The binder covers a mostly helical patch on an acylphosphatase from the Patescibacteria group, where nonpolar side chains lie among charged ones, and it reaches across to nearby loops and the target's N-terminus. It is a nanobody, numbered sequentially along its chain rather than by an antibody scheme.

Target sequence: MSEKQSELHCIVTGRVQGVAYRNFVQAIAVDLSIKGFVANLPDGSVEVLAQGEYGVLKVFKNHLQKGPTEARVGTIYEEWREPSKEFERFTIL

Starting binder: EVQLVESGGGLVQPGGSLRLSCTTSTSLSSLILMGWYRQAPGKQRELVASITRRGITDYADSMKGRFTISRDNARNTVFLEMNNLTTEDTAVYYCNAGRLSPSGKLYEYWGQGTQVTVSS

A model of the two together, with the target as the first chain:
Amino acid sequence: MSEKQSELHCIVTGRVQGVAYRNFVQAIAVDLSIKGFVANLPDGSVEVLAQGEYGVLKVFKNHLQKGPTEARVGTIYEEWREPSKEFERFTIL
Amino acid sequence: EVQLVESGGGLVQPGGSLRLSCTTSTSLSSLILMGWYRQAPGKQRELVASITRRGITDYADSMKGRFTISRDNARNTVFLEMNNLTTEDTAVYYCNAGRLSPSGKLYEYWGQGTQVTVSS
């Protein structure tokens, strides 16, 4: 049985679409064994939902704030939750 | 059990360079994350740099451009190259590693630390 997991939900603002942000997020999530998704939103922000061990998710969040070279990450609106459903992988939507 | 052994610390003059090494007792590929932290007298331990299994790096803002983290999987070693050192870089530097069990539990490991002293 898996250990208890945490869920991190983020809305990432700034210049974060069209700058390879979603690919950057997926690459890190895979490296950290995080499940969930990343998606562009119509208002120009990016939504990230990530499930994993709490300490690993904290590292993941720091990477979200830095972003890839071309991105200009603004405010990240974060919410910590208990997972209600399990994801099998980390997907770009 | 993962053992981490740091080396490469010492005394250096301002503007100088050092390379720290951290050798692990296990394959680096079994560790999801490795990094360097430092603790100066009277201060809290702070992240310096981290690196993932596939080489994605992160640096604290104050170290960006001066420090480089890298890894050598064949030698089970992670490096921290430190350039343009100042007296504010004086601290004990600790190697850190995380291993994620199949059940999703994070096990953290720390080295004993290596002293870096920047002084005239």

All structures and outcomes here are computed, and only experiments could confirm them. Each variant is made from the best design so far, called the reference, and compared with it.

## Variant 1: position 54

The edit is R to W at position 54 in CDR2, where arginine forms a salt bridge with target D31. Predicted affinity is greatly diminished versus the reference. No reliable pose emerges, but the bulky indole may fit poorly beside that aspartate.

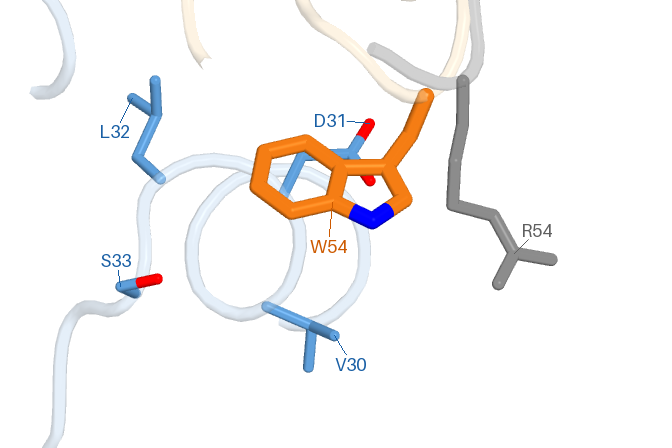
R to W at position 54, overlaid on the reference pose near target D31, with the old side chain gray, the new one orange and target residues blue. These views use one predicted model apiece and draw its polar contacts as dashes; only those that persist from model to model count as bonds in the text.

## Variant 2: position 106

L to M at position 106 changes a CDR3 leucine resting against target E53 and V56. With this edit, the binder likely ranks far below the reference. Its placement is uncertain; flexible methionine may be a poor substitute for leucine's branched shape.

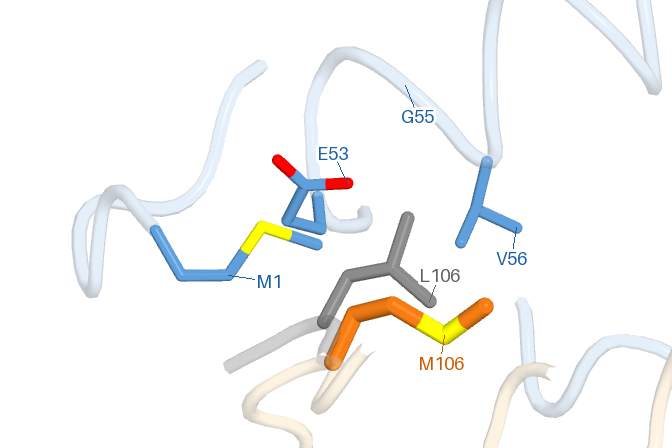
L to M at position 106, near target E53 and V56.

## Variant 3: position 50

S to A at position 50 removes a hydroxyl from a CDR2 residue that grazes target H63. Modelled binding comes out much weaker than for the reference. There is no dependable pose, and so slight a contact does not explain the loss.

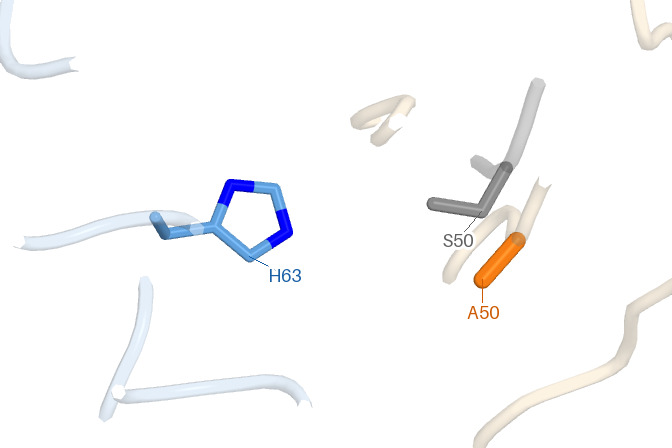
S to A at position 50, near target H63.

## Variant 4: position 52

T to R at position 52 replaces a CDR2 threonine that sits against target D31 and hydrogen-bonds to it. The prediction versus the reference: far weaker. The complex cannot be placed with confidence. Although arginine complements aspartate's charge, it is probably too long for this close contact.

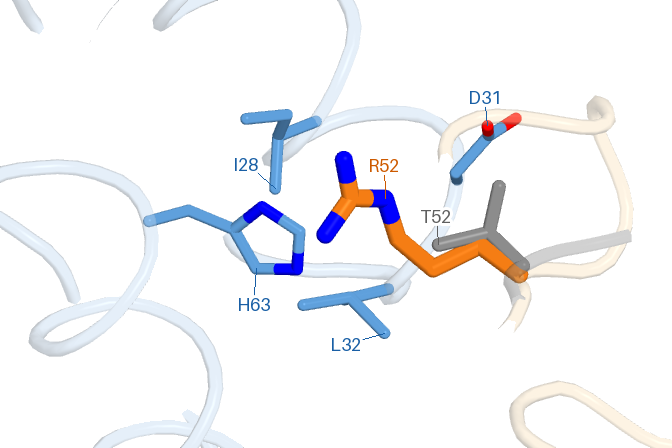
T to R at position 52, overlaid on the reference pose near target I28 and D31.

## Variant 5: position 58

D to N at position 58 neutralizes a CDR2 residue that touches target H63 and forms a salt bridge with K66. Computed affinity falls sharply from the reference, and no trustworthy pose results. Asparagine may give up the charge pairing without offering nonpolar contact in return.

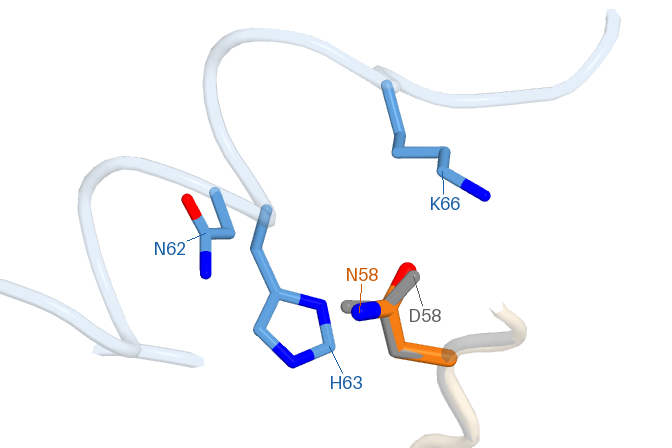
D to N at position 58, overlaid on the reference pose near target H63 and K66.

## Variant 6: position 32

I to S at position 32 shrinks a CDR1 residue in light contact with target D31, L32 and V56. The variant is expected to rank far below the reference. Its pose is unresolved, though the loss suggests that isoleucine's nonpolar bulk supports the interface or the loop.

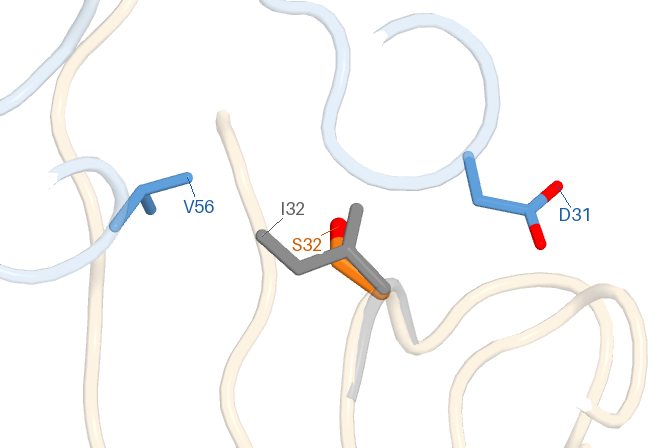
I to S at position 32, overlaid on the reference pose near target D31 and V56.

## Variant 7: positions 33 and 100

L to I at position 33 in CDR1 comes with L to F at position 100 in CDR3. Binder L33 lies against target V59, while L100 skims target L32, S33, E53 and V56. Predicted binding comes out much weaker than for the reference. No clear pose appears, and neither change of shape can be blamed alone.

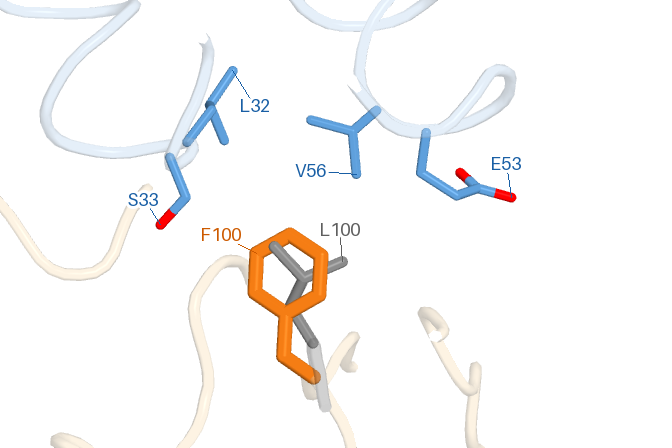
L to F at position 100, overlaid on the reference pose near target L32, S33, E53 and V56.

## Variant 8: position 100

L to N at position 100 makes the same lightly touching leucine polar. Computed binding versus the reference: far weaker. The geometry is again uncertain, but an amide may be unwelcome beside target L32 and V56.

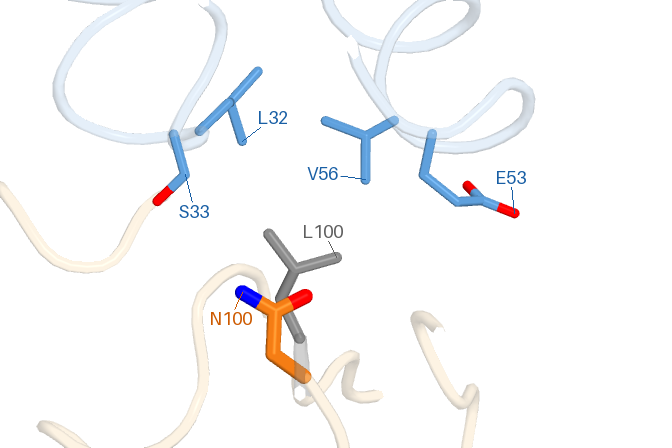
L to N at position 100, overlaid on the reference pose near target L32 and V56.

## Variant 9: positions 53 and 56

R to K at position 53 and I to Y at position 56 both alter CDR2. Binder R53 hydrogen-bonds to target S33 and the backbone of D31, while I56 contacts target A27 and I28. Predicted affinity improves over the reference, and both edits carry forward.

Y56 keeps isoleucine's partners and also reaches target F24. K53 only brushes target D31, and binder D58 no longer packs against target H63. The ring's wider nonpolar coverage plausibly outweighs these losses, although neither edit is tested alone.

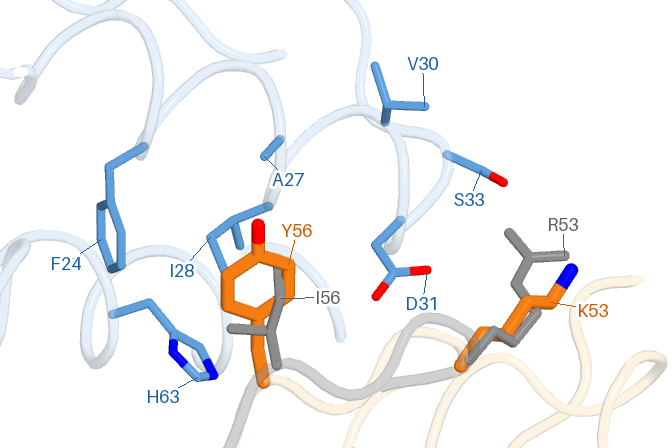
R to K at position 53 and I to Y at position 56, near target F24, A27, I28, D31 and S33.

## Variant 10: position 58

D to L at position 58 replaces an aspartate that now only grazes target N62 and H63. With this edit, the binder likely ranks above the reference, and it becomes the new reference.

L58 settles against target N62, H63 and K66. Binder R54 also gains contact with target A27, and binder T57 a hydrogen bond to target K66. Leucine, unlike asparagine in the earlier background, probably supplies useful nonpolar surface against the histidine ring and lysine's carbon chain.

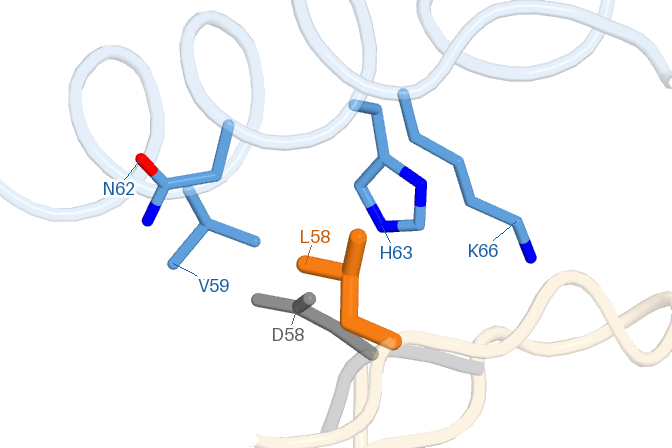
D to L at position 58, near target N62, H63 and K66.

## Variant 11: position 103

S to R at position 103 lengthens a CDR3 residue in marginal contact with target S2, E3 and Q5. Modelled binding comes out about equal to the reference, so serine stays. R103 hydrogen-bonds to the backbone of target M1 and makes both a salt bridge and a backbone-to-backbone hydrogen bond with E3. Such bonds may be worth little at a presumably mobile chain end.

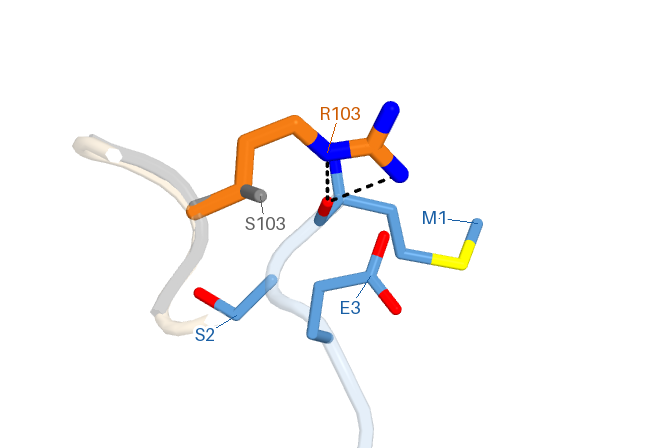
S to R at position 103, near target M1, S2 and E3.

## Variant 12: position 105

K to R at position 105 swaps a CDR3 lysine lying against target E3. The prediction versus the reference: equivalent, and lysine stays. Arginine keeps the same contact and charge, which likely explains the tie.

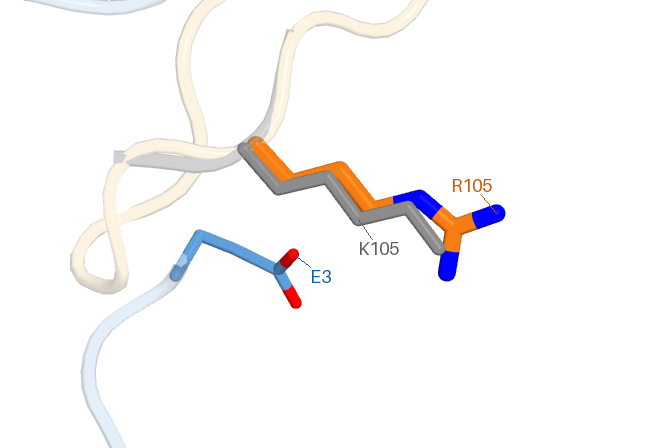
K to R at position 105, near target E3.

## Variant 13: position 106

L to I at position 106 moves the branch point of the side chain touching target E53 and V56. Expected affinity is greatly diminished versus the reference. I106 keeps both partners, but binder I32 loses its packing against target V56. Together with the methionine result, this suggests that leucine's exact shape matters.

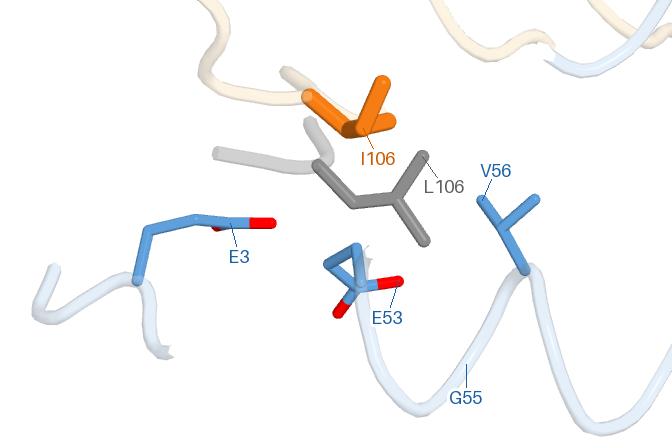
L to I at position 106, near target E53 and V56.

## Variant 14: position 54

R to S at position 54 shortens an arginine that now touches target A27 and D31. It hydrogen-bonds to the A27 backbone and holds D31 through a salt bridge and its own backbone. The variant likely ranks above the reference, and the edit is kept.

S54 hydrogen-bonds to target D31 through both backbone and side chain. Binder T57 loses a hydrogen bond to target K66, though a backbone one is present in the resulting design. Serine may satisfy the aspartate without the cost of ordering a long arginine or accommodating a tryptophan.

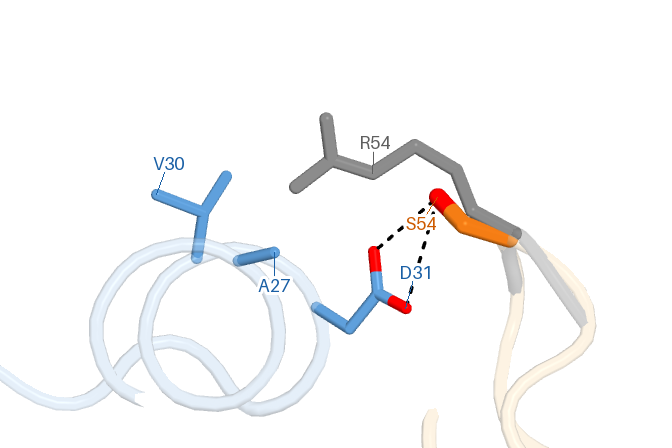
R to S at position 54, near target A27, V30 and D31.

## Variant 15: position 103

S to R at position 103 returns on the updated reference, where serine touches target S2 and shares a backbone hydrogen bond with E3. Computed binding comes out about equal to the reference, which stands. R103 trades those contacts for a salt bridge with target E3, apparently an even exchange.

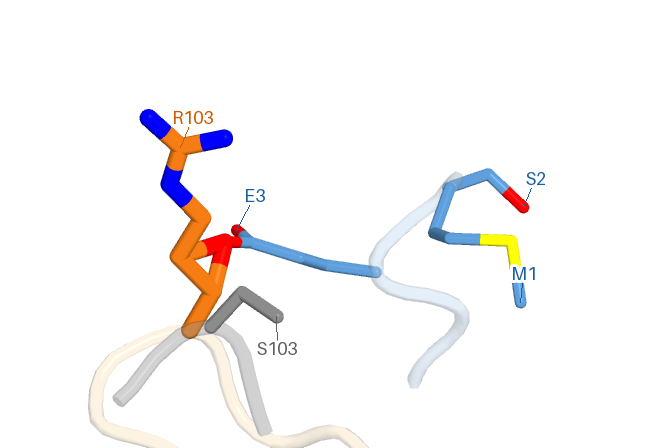
S to R at position 103, beside target M1, S2 and E3.

## Variant 16: position 103

S to T at position 103 adds a methyl group to that same serine beside target S2 and E3. Predicted binding versus the reference: equivalent, so the edit is not kept. T103 only skims target E3 and Q5, suggesting that serine's contacts contribute little.

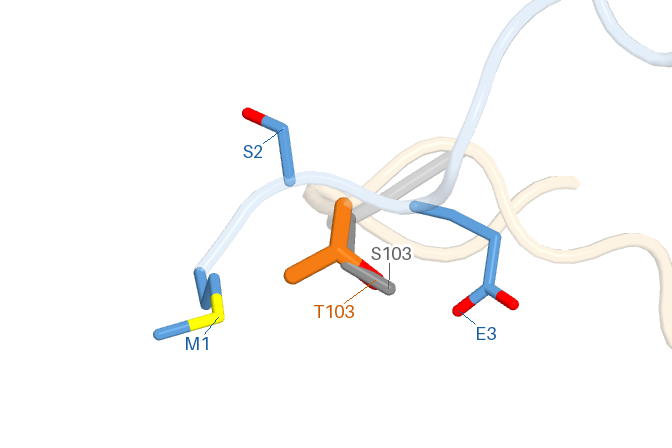
S to T at position 103, near target M1, S2 and E3.

## The resulting design

Variant 14 is the best overall: EVQLVESGGGLVQPGGSLRLSCTTSTSLSSLILMGWYRQAPGKQRELVASITKSGYTLYADSMKGRFTISRDNARNTVFLEMNNLTTEDTAVYYCNAGRLSPSGKLYEYWGQGTQVTVSS

It carries R to K at position 53, R to S at position 54, I to Y at position 56 and D to L at position 58, all in CDR2. It is predicted to bind far better than the start, with a confidently modelled interface.

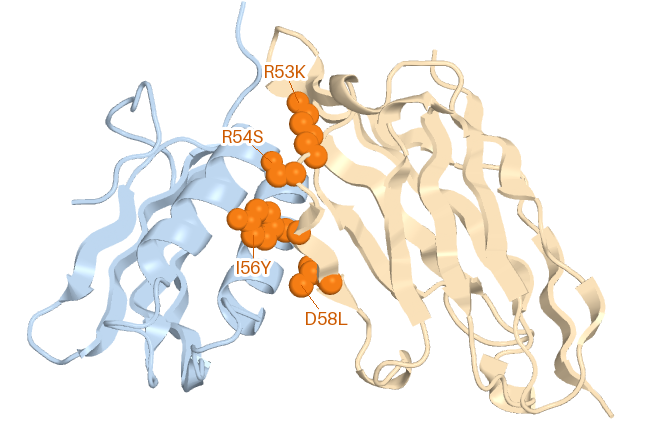
The final complex, with the target pale blue, the binder pale orange and side chains that differ from the start as orange spheres.

## What this target wants

The predictions favor small hydrogen-bonding side chains at binder positions 52 and 54, facing target D31. Beside them, they favor broad packing: leucine at 58 against target N62, H63 and K66, and probably tyrosine at 56 over target F24, A27 and I28, though that edit is tested only with K53.

They also favor retaining binder I32, L33, L100 and L106 around target E53, V56 and V59, with the evidence for L33 coming only from a paired edit. Binder S50 appears worth keeping for unclear reasons. Positions 103 and 105 tolerate the edits tried, but added bonds to the target's N-terminus bring no predicted gain. The changes to avoid are arginine at 52, tryptophan at 54, asparagine at 58, small polar residues at 32 or 100, and even conservative replacements for L106.